# Editing a Minibinder Against a 3'-5' Exonuclease

The binder covered a varied surface of its target, a 3'-5' exonuclease: a cluster of acidic residues, a hydrophobic patch on a helix, and several lysines, arginines and histidines. Every structure and binding outcome described here was computed rather than measured.

Target sequence: MNYIILDLEATCWEDKSTRMQNEIIEIGAVKLDEQGHQIDEFCEFIKPKLNQQLSEFCKKLTTITQTDIDRADTYDVVVEAFKDWIDIDEPYLLCSWGVYDKKQFEKDCNLYGLDTDWLYYHISLKHQYADIKGLERPIGMGGALRKEGLKLEGTHHRGIDDARNIAKIFKANLTEWEV

Starting binder sequence: QLEVLSEDELRALFRAYKAWWKARPLGDPDAPLYAEEREEFIREFRPFLRRNYAGGDSFDIEAAMAEDQ

Co-folded model of the target and the binder:
Amino acid sequence: MNYIILDLEATCWEDKSTRMQNEIIEIGAVKLDEQGHQIDEFCEFIKPKLNQQLSEFCKKLTTITQTDIDRADTYDVVVEAFKDWIDIDEPYLLCSWGVYDKKQFEKDCNLYGLDTDWLYYHISLKHQYADIKGLERPIGMGGALRKEGLKLEGTHHRGIDDARNIAKIFKANLTEWEV
Amino acid sequence: QLEVLSEDELRALFRAYKAWWKARPLGDPDAPLYAEEREEFIREFRPFLRRNYAGGDSFDIEAAMAEDQ
């Protein structure tokens, strides 16, 4: 079984009064073997379908540029490449910091009429981490890094860099996760 | 050239950033921030302000958090 440690970035807006559908614009992932050794990484940008012009808020938060998005393939192309990269016909487990990324994948799959069965094999590291450490409430990745004595490396709020940092927390607790 | 925001615009930005920051890990933008989360939020928001906005260092994040409770 391979562990797929992932993080997504999505379109977002400063103005909460305007409801717009968030769309994935980056998939970042790290593939680990059963011993927690890194096998490979996946990092792809995605051109959104509904709102192709990134907000200034989104660009400042993620540091993802309009050029990055304009050059990218659409979600249906990129997510198929991601499923091939996972190798979904062999044992795997999706791991993210919370359940939100699974829900975002489901929304984007539904937008494109794509199947979601491959998302069934998923755990929230955030919730399990709280249980493992006896925390009263779940905490964010940054807090968990500090509890482990680990440094946040790379650009926070880029999917690939966040996936790398989550993988450090995962490896530090490899024998504790309910997988 | 960094963007200049008024005090009211900084407060609006603080609320938008907080809502976004909370929604990513928890999915509830209106949930309160607790002890360690508050410290982690400040640790992330202050560099974001410095990087993007003139005078961001003078914005009192802790006062804004107290008002938002």

The 69-residue binder engaged this surface mainly through two helices. The first laid Leu13, Tyr17 and Trp20 against the patch formed by target Phe57 and Leu61, and extended Arg24 into the acidic cluster. Each mutant was made from, and compared with, the best design so far, called the template.

## Glu3→Gln

Binder loop residue Glu3 formed a salt bridge with target Lys60. With glutamine in its place, predicted binding held about steady, and the template was kept. The neutral amide only grazed Lys60, suggesting that the salt bridge was dispensable.

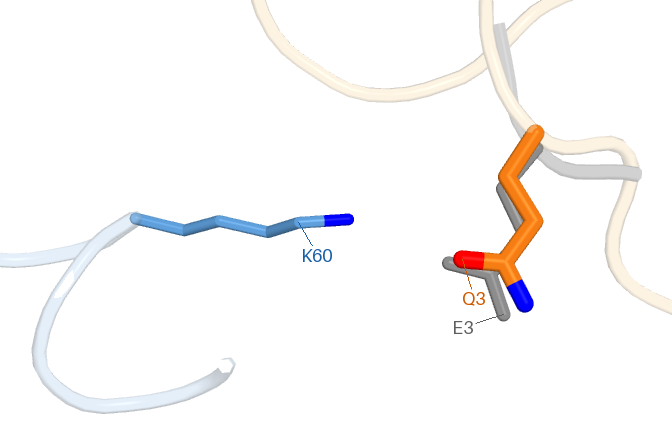
Glu3→Gln is shown beside target Lys60, with the old side chain gray, the new one orange and target residues blue. Each close-up shows one of several predicted models, with close polar atoms joined by dashes; the text follows the consensus of the predictions, so the two can differ.

## Ala23→Glu

Ala23, in the binder's first helix, scarcely reached target Tyr100. Introducing glutamate raised predicted binding, and this mutant became the template. Glu23 rested against Tyr100 and formed a salt bridge with target Lys126. A longer side chain may have suited the site, although neither contact was necessarily responsible.

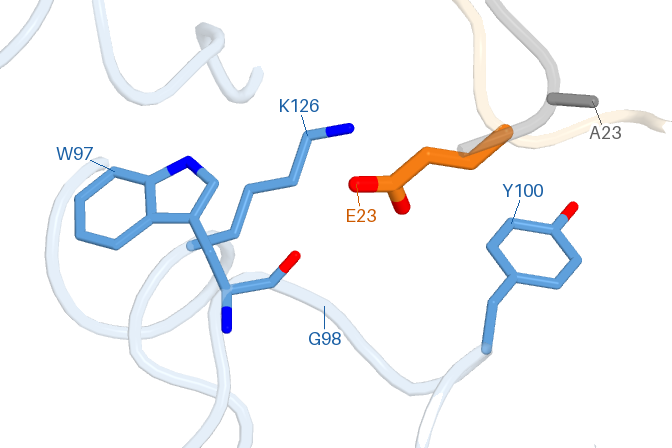
Ala23→Glu is shown with target Trp97, Gly98, Tyr100 and Lys126.

## Glu3→Phe

Binder Glu3, still paired with target Lys60, was changed to phenylalanine. The effect on predicted binding was a large reduction, and the mutant could not be placed reliably on the target. Since glutamine had been tolerated, the bulky hydrophobic ring was a likelier cause than the lost charge.

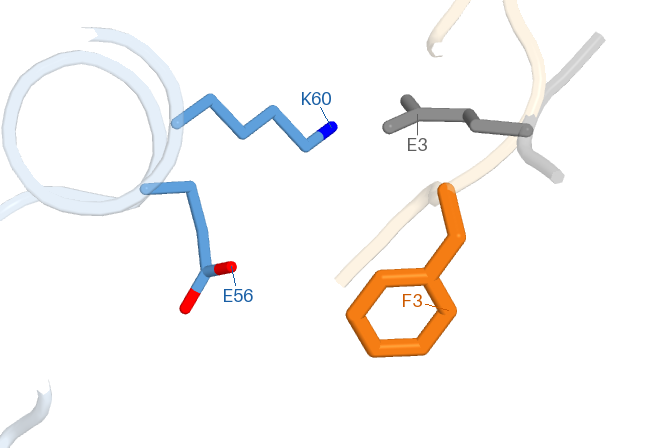
Glu3→Phe is laid onto the template's pose, near target Glu56 and Lys60.

## Glu44→Tyr

Glu44, in the binder's second helix, hydrogen-bonded to target His156 and His157 and leaned on the former. Between the tyrosine mutant and the template, the predicted advantage went to the template. No dependable binding arrangement emerged, perhaps because the ring could not reproduce the carboxylate's hydrogen bonding.

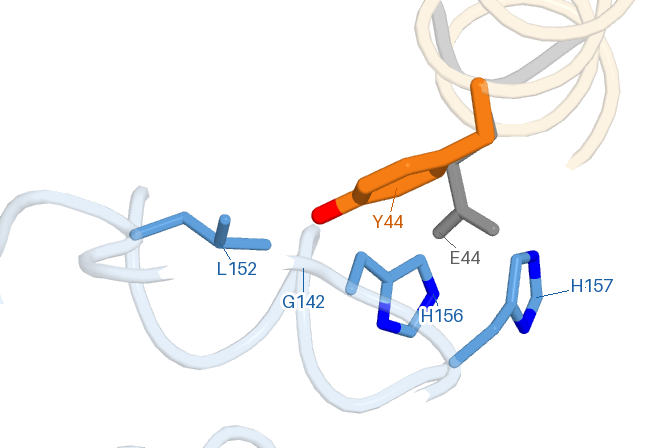
Glu44→Tyr is shown with target Gly142, Leu152, His156 and His157.

## Glu23→Met

Binder Glu23 contacted target Tyr100 and Lys126. With methionine there, predicted binding was about the same, and glutamate stayed. Met23 lost the salt bridge and only brushed Tyr100, while the backbone of binder Pro25 gained a hydrogen bond to Lys126. Negative charge at position 23 therefore seemed optional.

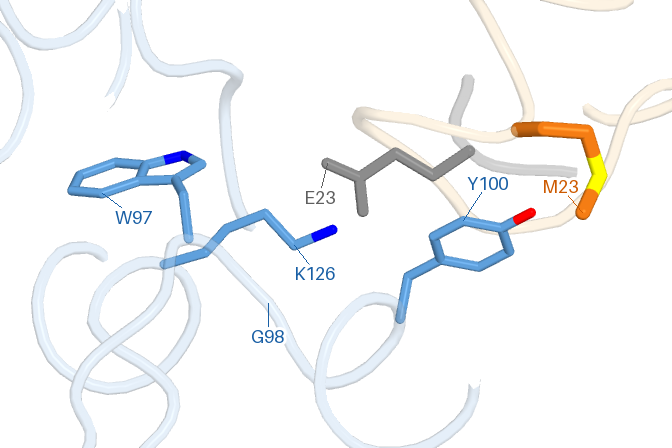
Glu23→Met is shown with target Trp97, Gly98, Tyr100 and Lys126.

## Glu44→Leu

Binder Glu44 still hydrogen-bonded to the two target histidines. Introducing leucine lowered predicted binding and left the binder's placement uncertain. Leucine's side chain cannot form hydrogen bonds, which probably made it a poor partner for this polar loop.

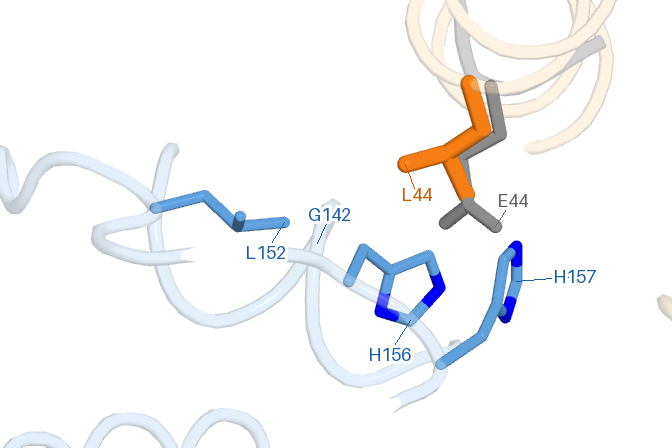
Glu44→Leu is shown with target Gly142, Leu152, His156 and His157.

## Leu26→Glu + Glu36→Asp

Neither Leu26, in a binder loop, nor Glu36, in the second helix, touched the target consistently. The joint effect on predicted binding was an improvement, and both edits entered the template.

Glu26 lay against target Val99 and Tyr100, hydrogen-bonded to their backbones and formed a salt bridge with target Lys126. Asp36 paired with target Arg137, against which binder Tyr34 no longer packed. Binder Arg51 and Asn52 also gained hydrogen bonds to the backbones of target Leu61 and Lys60, respectively. Both new carboxylates plausibly complemented this basic region, but their contributions were not separated.

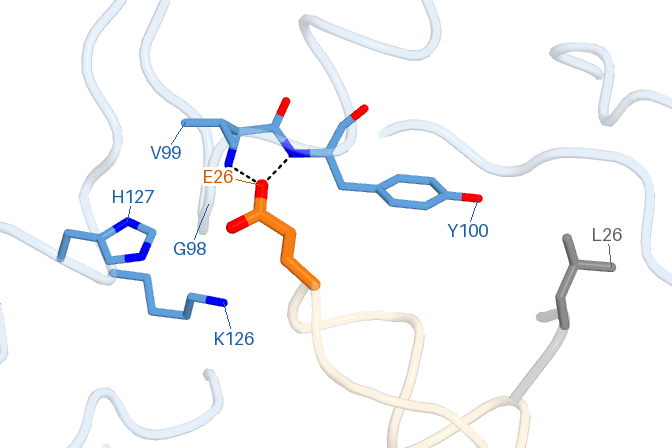
Leu26→Glu is shown with target Val99, Tyr100 and Lys126, with the old binder laid onto the new pose.

## Tyr34→Asp

Binder loop residue Tyr34 now only skimmed target Arg137. Compared with the aspartate mutant, the template had the advantage in predicted binding. Asp34 gained a salt bridge to Arg137, but binder Glu26 lost its hydrogen bonds to target Val99 and Tyr100. The new attraction may have pulled the loop out of position.

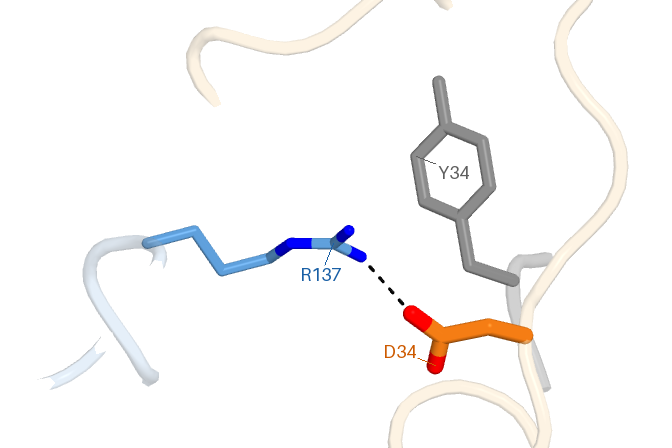
Tyr34→Asp is shown beside target Arg137.

## Glu44→Val

In this template, binder Glu44 lay against target His156 and hydrogen-bonded to it. With valine, predicted binding worsened sharply, and no reliable pose was found. Valine lacks a polar group and its branching suits helices poorly, so both properties may have mattered.

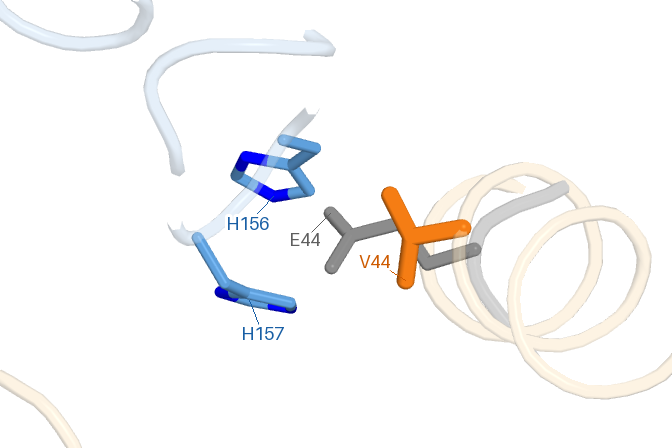
Glu44→Val is shown with target His156 and His157.

## Asn52→Ser

Asn52, in the binder's second helix, rested on target Lys60 and hydrogen-bonded to its backbone. Introducing serine greatly lowered predicted binding, leaving the complex poorly defined. Serine was probably too short to preserve those contacts.

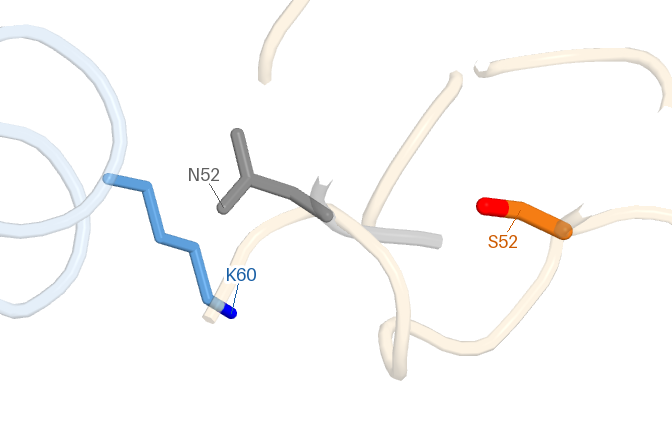
Asn52→Ser is laid onto the template's pose, beside target Lys60.

## Ala12→Ser

Ala12, in the binder's first helix, made marginal contact with target Glu14. The effect of serine on predicted binding was roughly neutral, and alanine was retained. Ser12 touched Glu14 just as lightly, while binder Arg24 lost its salt bridge to target Asp7. Serine's small size probably made it acceptable.

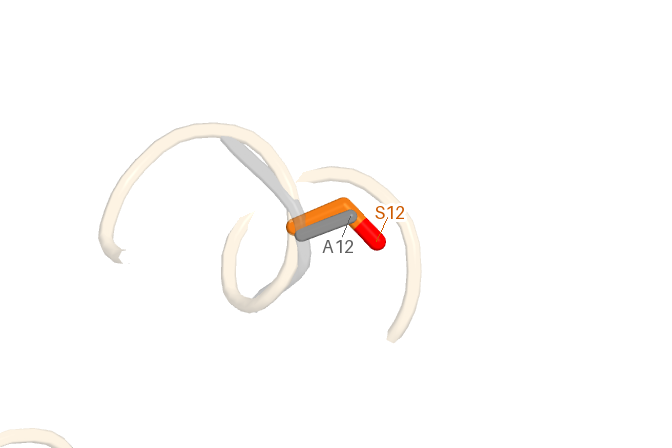
Ala12→Ser is shown with no target residue close enough to be drawn.

## Glu26→Asp + Tyr34→Ser

Binder Glu26 engaged target Val99, Tyr100 and Lys126, while binder Tyr34 grazed target Arg137. Against this double mutant, the template held a large predicted advantage. Asp26 merely rested on Lys126, Ser34 made no lasting contact, and binder Asp36 lost its salt bridge to Arg137. Aspartate's shorter reach was a plausible cause, although either edit could have contributed.

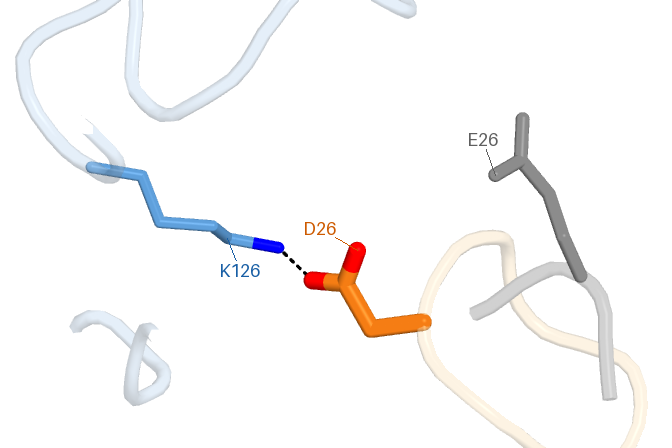
Glu26→Asp is shown beside target Lys126, with the old binder laid onto the new pose.

## Tyr17→His + Arg24→Gln

In the binder's first helix, Tyr17 covered target Leu61, and Arg24 formed salt bridges with target Asp7 and Glu9. With both replaced, predicted binding worsened. His17 only brushed target Phe57 and Leu61, Gln24 grazed target Tyr100, and binder Glu26 lost its hydrogen bonds to the target backbone. Reduced packing, lost charge pairing or both may have been responsible.

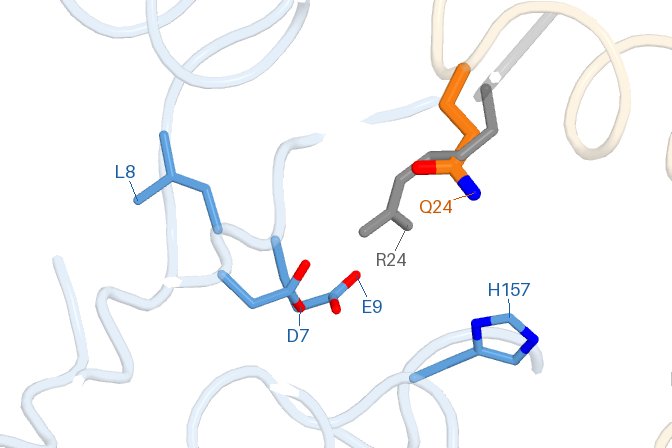
Arg24→Gln is shown with target Asp7, Leu8, Glu9 and His157.

## Ala12→Ile

Binder Ala12 remained just within reach of target Glu14. Introducing isoleucine lowered predicted binding steeply and gave no trustworthy pose. Alanine's faint contact did not explain the loss, but the tolerance for serine suggested a limit on size.

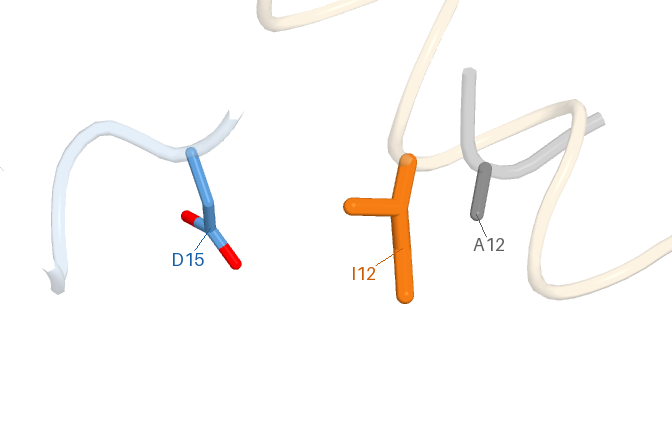
Ala12→Ile is shown beside target Asp15.

## Asp36→Tyr

Binder Asp36 formed a salt bridge with target Arg137. The effect of tyrosine on predicted binding was a large reduction, and the binder's position became uncertain. The edit removed a complementary charge and may also have crowded the site.

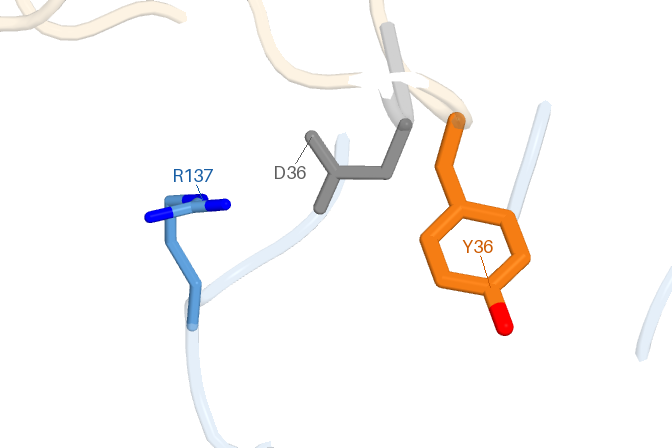
Asp36→Tyr is laid onto the template's pose, beside target Arg137.

## Pro25→Ser

Pro25, at the end of the binder's first helix, hydrogen-bonded through its backbone to target Lys126. Against the template, the serine mutant held a large predicted advantage and replaced it.

Ser25 kept the same bond. Binder Glu23 regained packing against target Tyr100, while binder Glu26 lost packing against target Val99. These small shifts did not explain the gain. Removing proline's rigid ring may have let the helix end settle more comfortably.

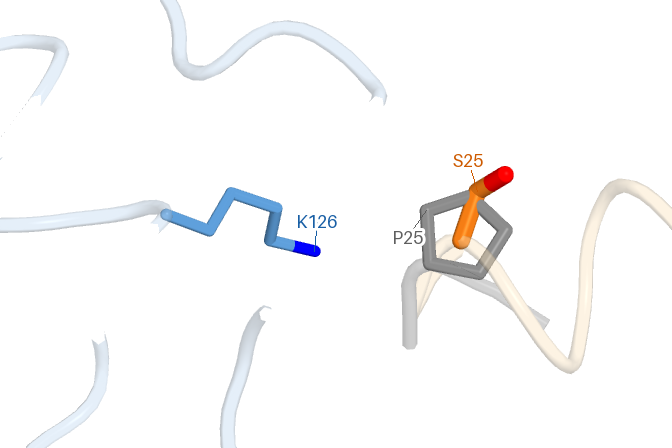
Pro25→Ser is shown beside target Lys126.

## Asp36→Leu

Binder Asp36 now both lay against target Arg137 and paired with its charge. Between the leucine mutant and the template, predicted binding favored the template. Leu36 kept only the packing. Binder Glu26 switched to Arg137, giving up its bonds to target Val99, Tyr100 and Lys126. An acid at position 36 may thus have helped keep Glu26 in place.

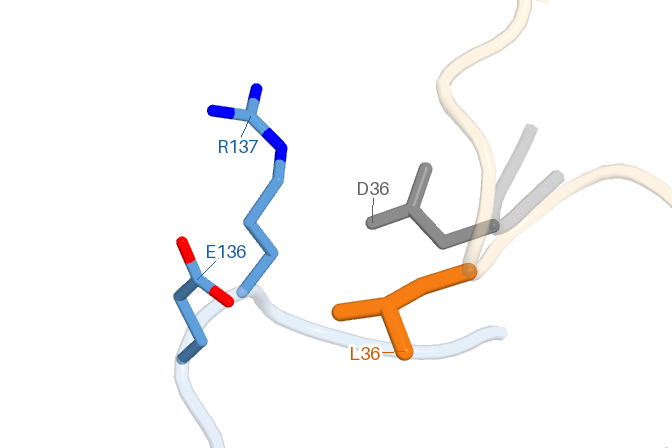
Asp36→Leu is shown with target Glu136 and Arg137.

## Ala23→Glu + Pro25→Ser + Leu26→Glu + Glu36→Asp

The best design carried these four edits. It was predicted to bind far better than the starting design, with a confidently modelled interface.

Final binder sequence: QLEVLSEDELRALFRAYKAWWKERSEGDPDAPLYADEREEFIREFRPFLRRNYAGGDSFDIEAAMAEDQ

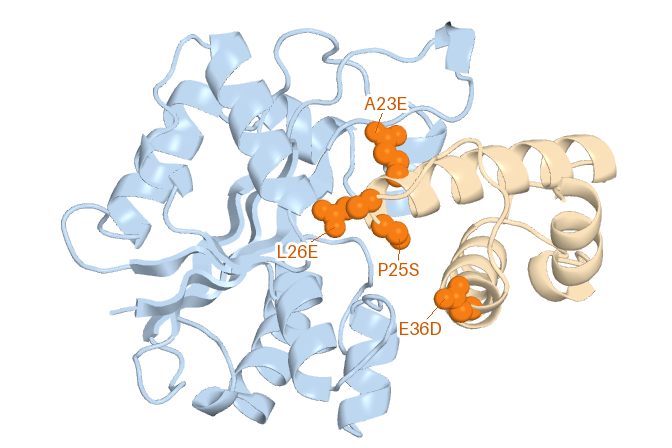
The final complex is shown with the target pale blue, the binder pale orange and the side chains that differ from the start as orange spheres.

## What the target wants from a binder

The predictions favored a hydrophobic core flanked by well-placed polar groups. Binder Leu13, Tyr17, Trp20 and Phe48 covered target Phe57 and Leu61, while binder Arg24 paired with target Glu9 and Asp101, although none of these binder positions was edited alone.

Around that core, the favored binder had a long acid at position 26 for target Lys126 and the Val99 and Tyr100 backbones, aspartate at 36 for target Arg137, glutamate at 44 for target His156 and His157, and asparagine at 52 for the target Lys60 backbone. Serine was strongly preferred to proline at 25. Position 23 accepted glutamate or methionine, and position 3 glutamate or glutamine.

The predictions disfavored bulk at binder position 12, phenylalanine at 3, shortening at 52, and aliphatic or aromatic replacements at 36 and 44. They also disfavored aspartate at 34, whose new salt bridge came with the loss of existing hydrogen bonds to the target backbone.